# Minibinder variants against a Lactobacillaceae phage repressor protein

Target sequence: MNIQKLKGLIVERETTQENVAHEIGIDRTTFYRKMKNGSFTVKEAKMIANVLPLSKDEAIEIFFN

Starting binder sequence: MTGAERRRQRRELLADLFDTLGGSADSGSEAAPRIAAGVDRLLEKFGDDPIHVRFLRAYHRFVREDPNFLNSAGIRRLVREFVAEDQAAEVAAS

In silico complex, binder last:
Amino acid sequence: MNIQKLKGLIVERETTQENVAHEIGIDRTTFYRKMKNGSFTVKEAKMIANVLPLSKDEAIEIFFN
Amino acid sequence: MTGAERRRQRRELLADLFDTLGGSADSGSEAAPRIAAGVDRLLEKFGDDPIHVRFLRAYHRFVREDPNFLNSAGIRRLVREFVAEDQAAEVAAS
């Protein structure tokens, strides 16, 4: 997972990791761990892409890299 | 095929694959028939390359056999293995 690109897009979309975690239904600590480990499920990746939003190309570069 | 074309096809294949997963479907059993139909279309588009065929058939098998696949990291692992193999072929073609 391209962690730095996801962090950059969260900042660019003027939100926070905490807000994104809340919107996808997981706690902040779990979100940070999955961010660091690249362990988001497909369902979580799709929810993040809908929330920010992410383009299809951005989602692929982040989650399938 | 050139290394650049291989990279372009890999990106296009993964973008189309992400589309077959749909939105935030609630269960794998509801998504599986849609994804099975999508695999046939992907094989038609990308099926001239054996790395693509191996990946798409493994992806289809995983979706069919794991009813919780949307809530697991299993597809991401399959994609990582595909990307590693395809990148090696990309370098060999460069």
């Amino acid at each position: 997972m391209n962690i730095q690109k996801l962090k950059g897009l969260i900042v660019e979309r003027e939100t926070t990791q905490e807000n994104v975690a809340h919107e996808i239904g997981i706690d902040r600590t779990t979100f940070y761990r999955k961010m660091k480990n690249g362990s988001f499920t497909v369902k979580e990746a799709k929810m993040i892409a809908n929330v920010l939003p992410l383009s299809k190309d951005e989602a692929i570069e982040i989650f399938f890299n | 095929m050139t290394g650049a074309e291989r990279r372009r096809q890999r990106r296009e294949l993964l973008a189309d694959l992400f589309d077959t997963l749909g939105g935030s479907a609630d269960s794998g059993s509801e998504a599986a028939p849609r994804i099975a139909a999508g695999v046939d279309r992907l094989l038609e588009k990308f099926g001239d390359d054996p790395i693509h065929v191996r990946f798409l058939r493994a992806y289809h098998r995983f979706v069919r056999e794991d009813p919780n696949f949307l809530n697991s990291a299993g597809i991401r692992r399959l994609v990582r293995e595909f990307v590693a193999e395809d990148q090696a072929a990309e370098v060999a073609a460069s």

All structures and effects on binding described here were computed, not measured.

## L70I

The loop mutation L70I left the ranking essentially unchanged from the starting binder, which remained the parent sequence. Neither version could be placed reliably on the target, so there were no contacts to compare.

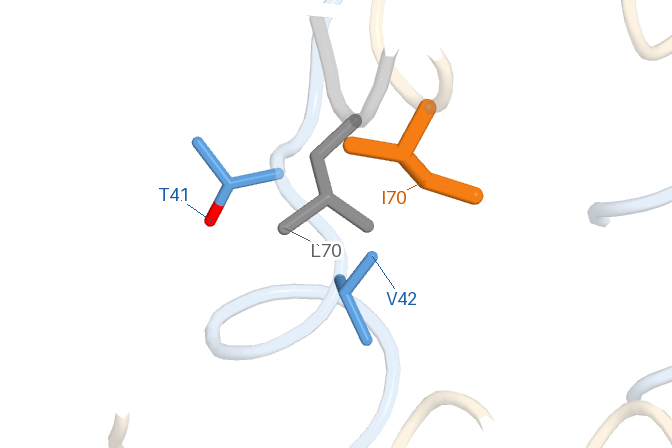
L70I near target Thr41 and Val42, with the parent overlaid on the variant's pose (old side chain gray, new one orange, target residues blue). Throughout, dashed lines are the polar contacts of just the one model drawn; only those that persist from model to model count as bonds in the text.

## L21F

Enlarging a side chain in helix 1 with L21F ranked lower and was dropped. The binding mode remained uncertain, leaving the cost of the aromatic ring unexplained.

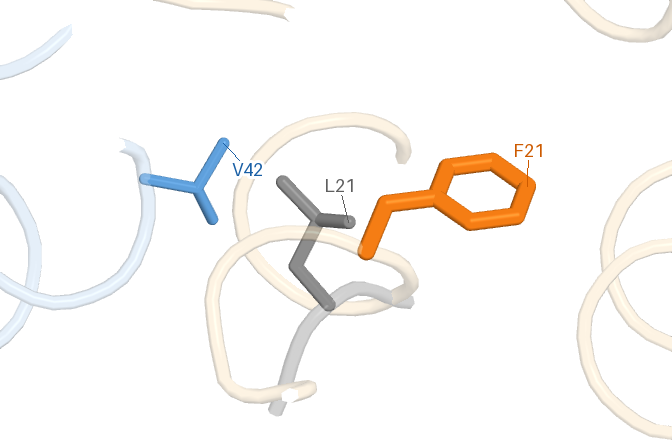
L21F beside target Val42.

## A15M and N71L

A variant combining A15M in helix 1 with N71L in a loop ranked level with the parent sequence. The added hydrophobic surface produced no well-defined complex, and neither mutation was kept.

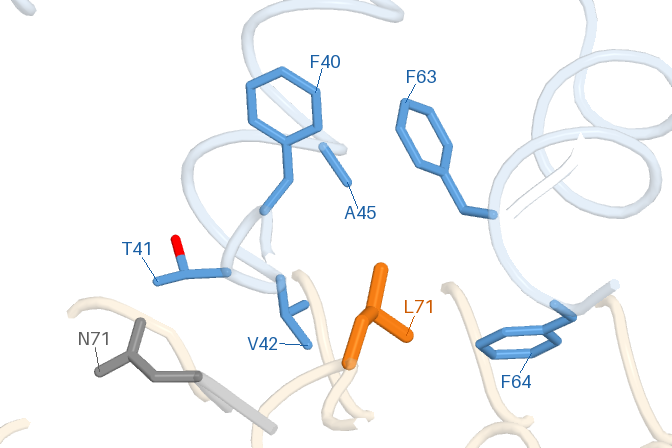
N71L near target Phe40, Val42, Phe63 and Phe64, with the parent overlaid on the variant's pose.

## F18V and N71Y

Together, F18V in helix 1 and the loop mutation N71Y were predicted to destabilize the complex and were discarded. One removed an aromatic ring and the other added one, but their effects could not be separated, and the modelled placement was unreliable.

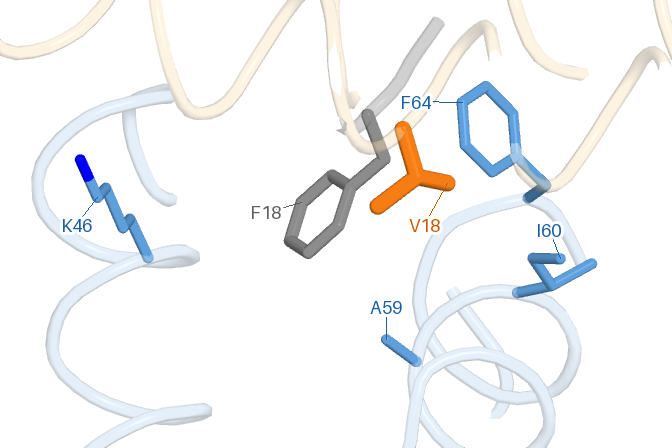
F18V with target Lys46, Ala59, Ile60 and Phe64.

## F18D and L21F

Pairing F18D with L21F in helix 1 lowered the ranking, again without a dependable interface. Since L21F had ranked lower alone, the new negative charge could not be singled out as the cause.

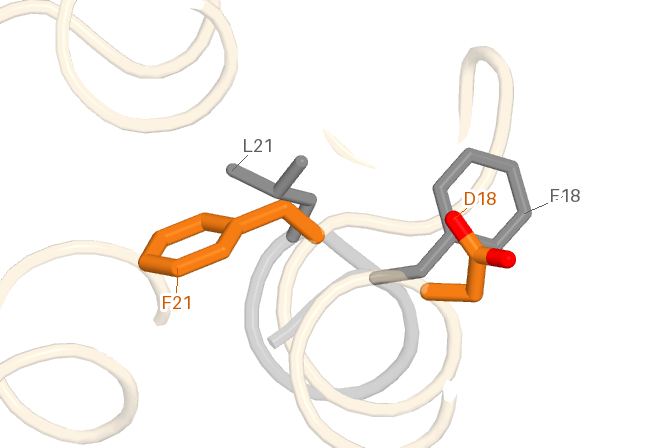
F18D and L21F, with the parent overlaid on the variant's pose and no target residue near enough to draw.

## D26W

The D26W variant ranked below the parent sequence. It exchanged an acidic loop residue for a bulky aromatic one, but the models were too uncertain to show why this mattered. The binder kept Asp26.

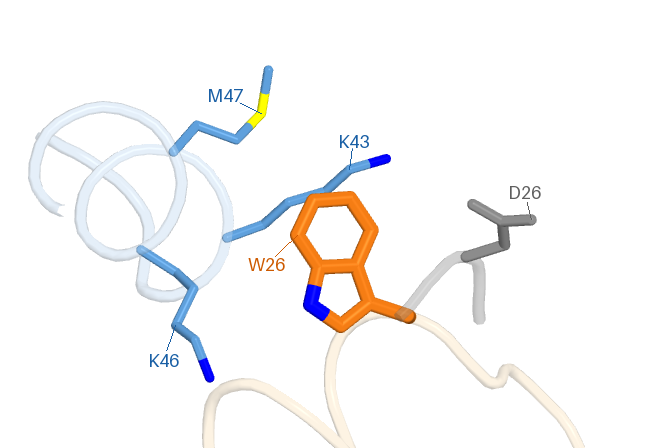
D26W with target Lys43, Lys46 and Met47.

## F18W

F18W in helix 1 was predicted to stabilize the complex greatly, and this variant became the parent sequence. Where the Phe18 binder had no settled placement, Trp18 lay against target Ala45, Lys46, Ala49, Lys56, Ala59, Ile60 and Phe64, and its backbone hydrogen-bonded to Lys46. These helical residues offered a largely nonpolar surface bordered by lysines. The larger indole ring probably filled the space over the small alanines more completely than phenylalanine could.

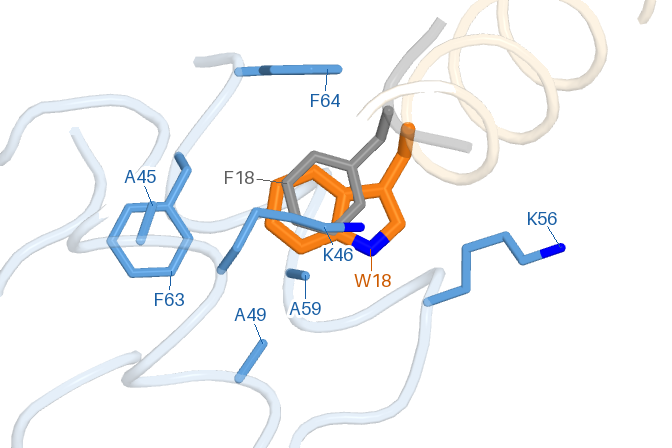
F18W among target Ala45, Lys46, Ala49, Lys56, Ala59, Phe63 and Phe64.

## I75V

Trimming a helix 4 side chain with I75V made no appreciable difference to the ranking and was not adopted. Binder Ile75 had touched target Val42, whereas Val75 had no consistent partner. Binder Leu21 also lost Val42, while binder Ala25 reached target Lys43, perhaps offsetting the losses.

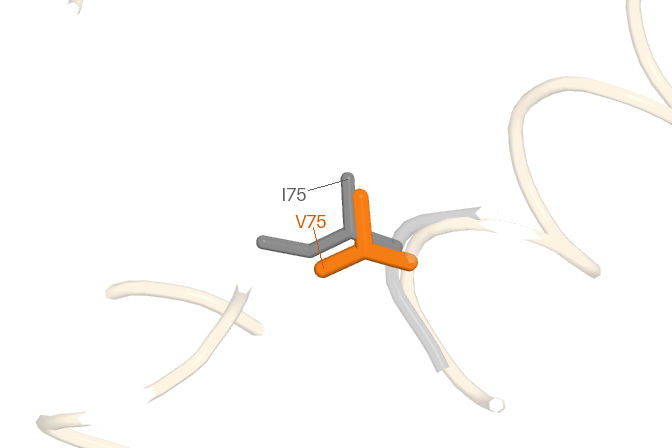
I75V, with the parent overlaid on the variant's pose and no target residue within drawing range.

## S72L

With S72L in helix 4, the binder ranked far higher, and the mutation was carried forward. Ser72 had only grazed target Val42. Leu72 nestled against target Phe40, Thr41, Ala45 and Phe63 and formed a main-chain hydrogen bond with the Phe40 backbone. Replacing a small polar group with a hydrophobic one likely covered this aromatic patch and helped seat the helix. Elsewhere, binder Arg11 gained a salt bridge to target Asp57, and binder Ile75 and Arg76 met target Phe64 and Met1, respectively.

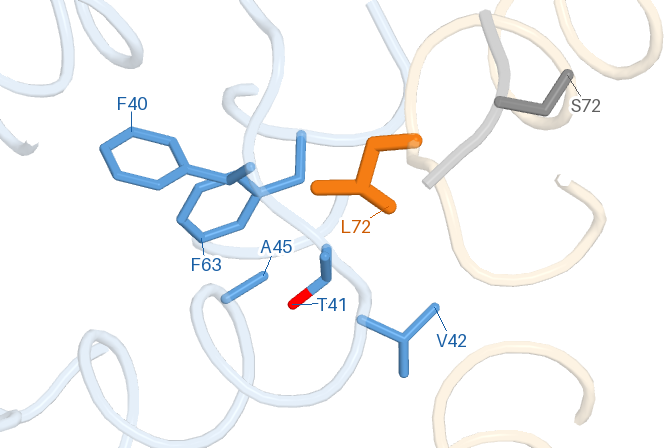
S72L with target Phe40, Thr41, Val42, Ala45 and Phe63, the parent overlaid on the variant's pose.

## R76Y

R76Y, also in helix 4, was predicted to destabilize the complex and was rejected. Arg76 had contacted target Met1, Gly38, Phe64 and Asn65, hydrogen-bonding to the Gly38 backbone. Tyr76 retained only Phe64 and Asn65 and bonded to the Asn65 backbone, while binder Arg80 lost its own bond there. Binder Leu72 also lost target Thr41. The rigid ring may have fitted these target loops less easily than flexible arginine.

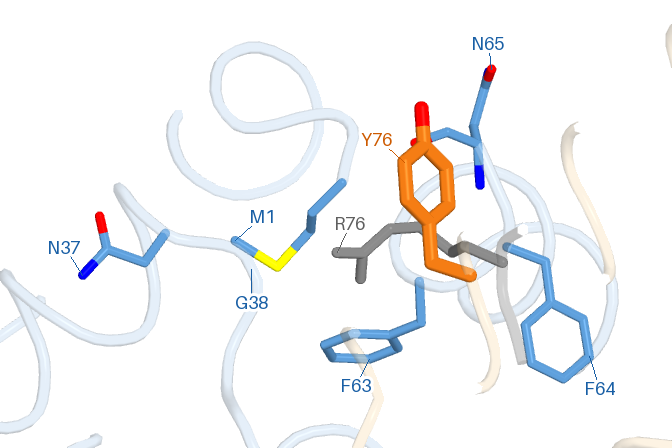
R76Y with target Met1, Asn37, Gly38, Phe63, Phe64 and Asn65.

## A15R and G22V

The helix 1 pair A15R and G22V ranked higher, and both joined the parent sequence. Ala15 had touched only target Lys56; Arg15 added Ile60 and a salt bridge to Asp57. Gly22 had scarcely reached target Lys46, whereas Val22 rested against it and hydrogen-bonded to it through the backbone, contacts that binder Trp18 gave up. Binder Ala25 gained target Val42 and Lys43, and binder Asp26 formed a salt bridge with that lysine. Charge pairing and fuller packing along the helix could both have helped, but neither mutation was tested alone.

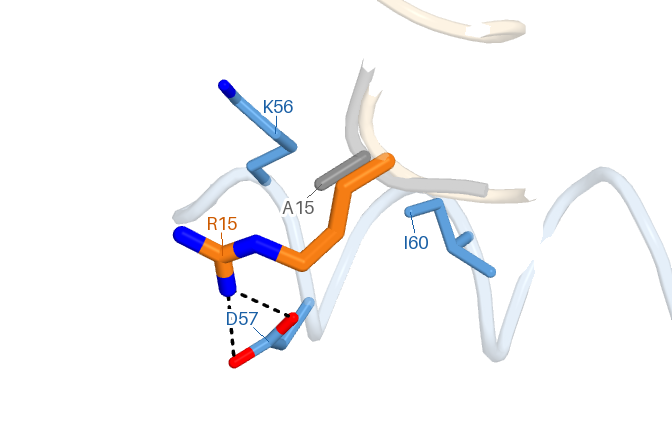
A15R with target Lys56, Asp57 and Ile60.

## A25V and L72P

Combining A25V in helix 1 with L72P in helix 4 gave about the same ranking, so the parent sequence stood. Val25 kept alanine's contacts with target Val42 and Lys43. Pro72, lacking an amide hydrogen, lost leucine's backbone bond to target Phe40 and touched only Ser39 and Phe40. Binder Asn71 and Ala73 also lost their bonds to that loop. New packing by binder Leu14 on target Ile60, and by binder Trp18 on target Lys46 and Ala49, may have compensated.

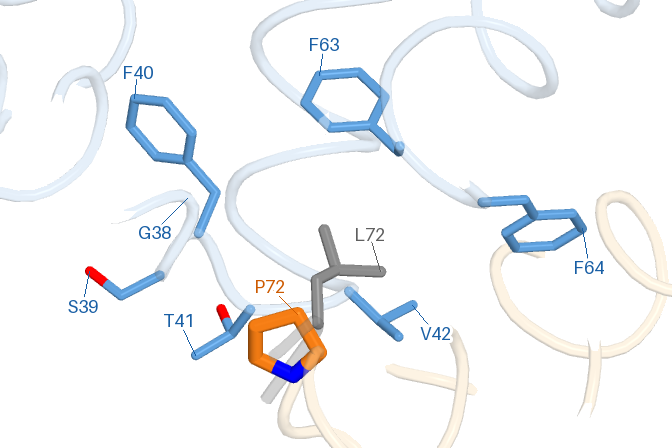
L72P with target Gly38 through Val42, Phe63 and Phe64.

## R15Q

R15Q in helix 1 was predicted to be neutral and was not retained. Gln15 still lay against target Lys56 and Ile60, with a hydrogen bond replacing the salt bridge to Asp57, and binder Leu14 gained Ile60. A long polar side chain appeared sufficient here, even uncharged.

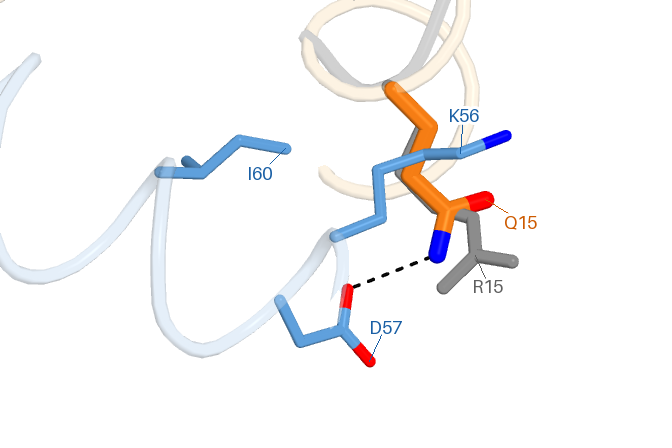
R15Q with target Lys56, Asp57 and Ile60.

## A25S

The ranking held steady with A25S in helix 1, and alanine stayed. Both residues touched target Val42 and Lys43, and binder Leu14 again picked up target Ile60. The hydroxyl seemed tolerated but found no hydrogen-bond partner on the target.

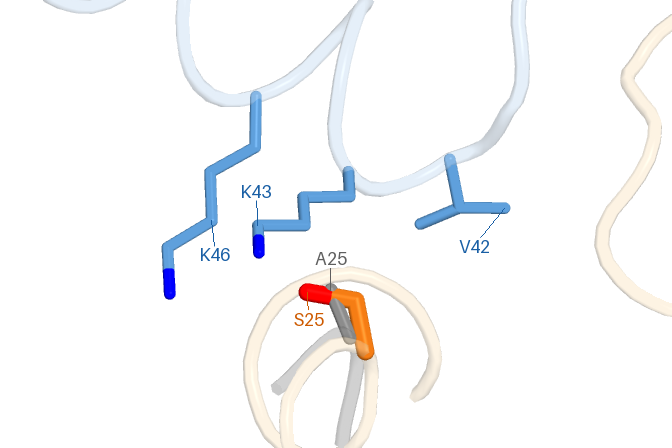
A25S with target Val42, Lys43 and Lys46.

## R76V

The helix 4 variant R76V ranked alongside the parent sequence and was set aside. Val76 kept target Phe64 and Asn65 but gave up Met1 and Gly38, while binder Leu72 and Val79 lost target Thr41 and Phe64, respectively. Arginine's reach therefore looked dispensable, so its loss alone was unlikely to explain R76Y, although that variant had an earlier parent.

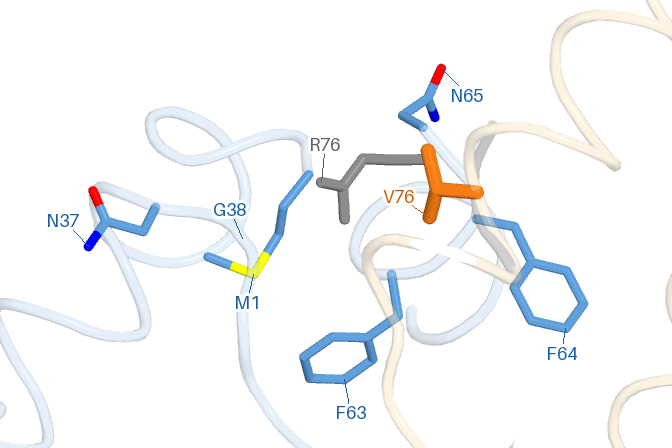
R76V with target Met1, Asn37, Gly38, Phe63, Phe64 and Asn65.

## R15Q and N71D

No clear change in predicted stability followed when R15Q was paired with the loop mutation N71D, and neither was kept. Gln15 again hydrogen-bonded to target Asp57. Asn71 had bonded to the target Ser39 backbone, but Asp71 merely brushed Phe40 and Thr41, and binder Ala73 lost its bond to target Gly38. Binder Leu14 and Trp18 gained target Ile60 and Ala49, respectively, possibly balancing the looser loop.

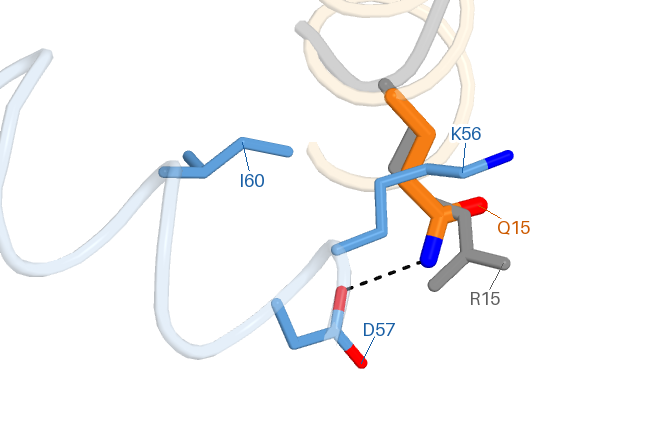
R15Q in the double variant, with target Lys56, Asp57 and Ile60.

## W18R and V22D

Introducing W18R and V22D into helix 1 was predicted to destabilize the complex severely, and both were rejected. Trp18 had covered target Ala45, Lys56, Ala59, Ile60, Phe63 and Phe64, with binder Val22 against target Lys46. The variant could no longer be placed reliably. Putting a charge on the hydrophobic patch was a plausible cause, though V22D may have contributed.

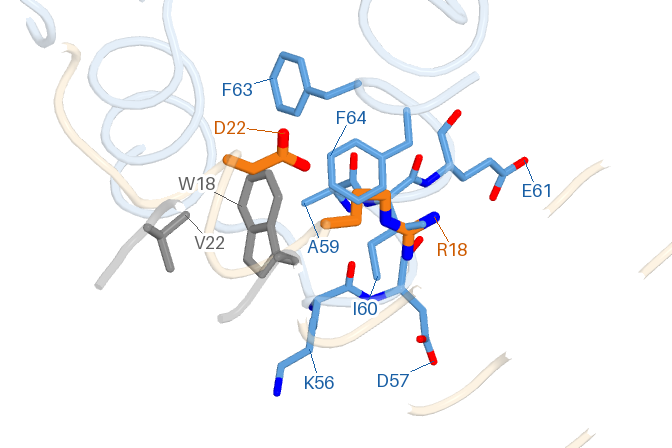
W18R and V22D overlaid on the parent's pose, near target residues including Lys56, Asp57, Ile60 and Phe64.

## R80Q

R80Q in helix 4 ranked neither clearly higher nor lower, so arginine remained. Arg80 had leaned on target Asn65, while Gln80 hydrogen-bonded to it and to the Phe64 backbone. Such bonds at the end of the target chain may have offered little over bonds to water.

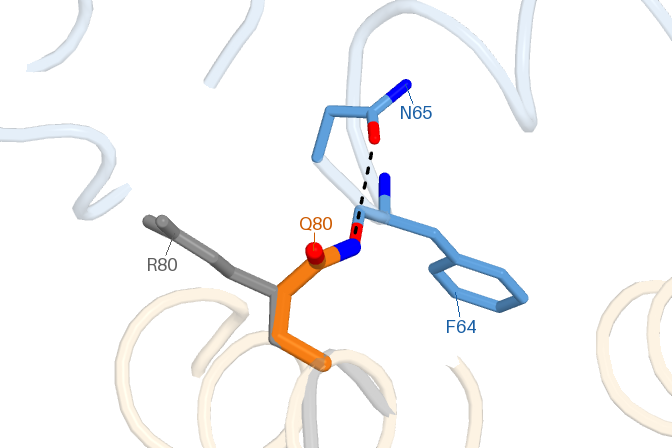
R80Q with target Phe64 and Asn65.

## L72F

The helix 4 mutation L72F roughly matched the parent sequence in rank and was not adopted. Phe72 preserved leucine's backbone bond and packing and added target Val42 and Ala45. Binder Ala73 and Arg76 also gained target Ser39 and Phe63, respectively. The broader contact brought no predicted benefit, suggesting that leucine already covered the patch adequately.

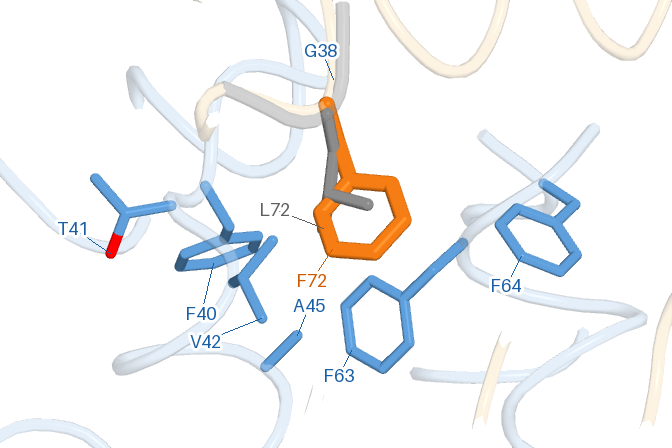
L72F with target residues including Phe40, Val42, Ala45, Phe63 and Phe64.

## A15R, F18W, G22V and S72L together

The best design carried these four mutations and ranked far higher than the start, with a confidently modelled interface.

Final binder sequence: MTGAERRRQRRELLRDLWDTLVGSADSGSEAAPRIAAGVDRLLEKFGDDPIHVRFLRAYHRFVREDPNFLNLAGIRRLVREFVAEDQAAEVAAS

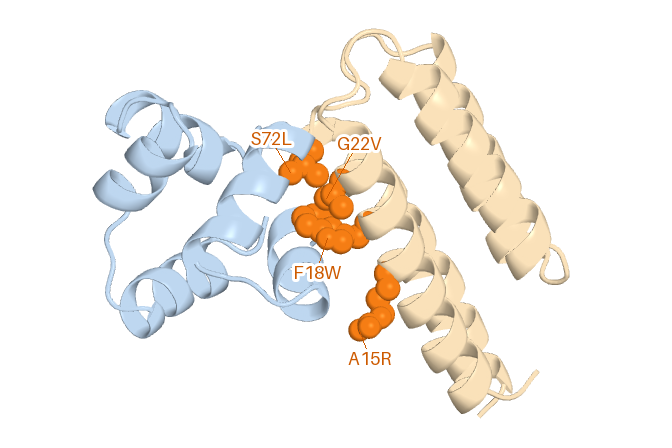
The final complex, with the target pale blue, the binder pale orange and side chains differing from the start as orange spheres.

The predictions favored two hydrophobic anchors on the target surface around Phe40, Ala45, Ile60, Phe63 and Phe64. One was tryptophan at binder position 18. The other was a nonpolar residue at 72, where leucine and phenylalanine ranked alike and proline was tolerated alongside A25V. Binder Leu14, Leu17, Leu21, Ile75 and Val79 completed the packing around target Phe64.

Around this core, the favored design matched charges: binder Arg11 and Arg15 faced target Asp57, while binder Asp19 met target Lys56 and binder Asp26 met target Lys43 and Lys46. Arginine or glutamine served at binder position 15, in combination with valine at 22. Binder residues 70 to 73 hydrogen-bonded to the target backbone between Gly38 and Val42, although some of those bonds could be lost without a lower ranking.

Binder positions 25, 75 and 80 accepted modest substitutions without gain. The predictions argued against phenylalanine at 21 and tryptophan at 26, both tested only in the starting background, and against tyrosine at 76. Every variant with a small or charged residue at 18 also ranked lower, though each carried a second mutation.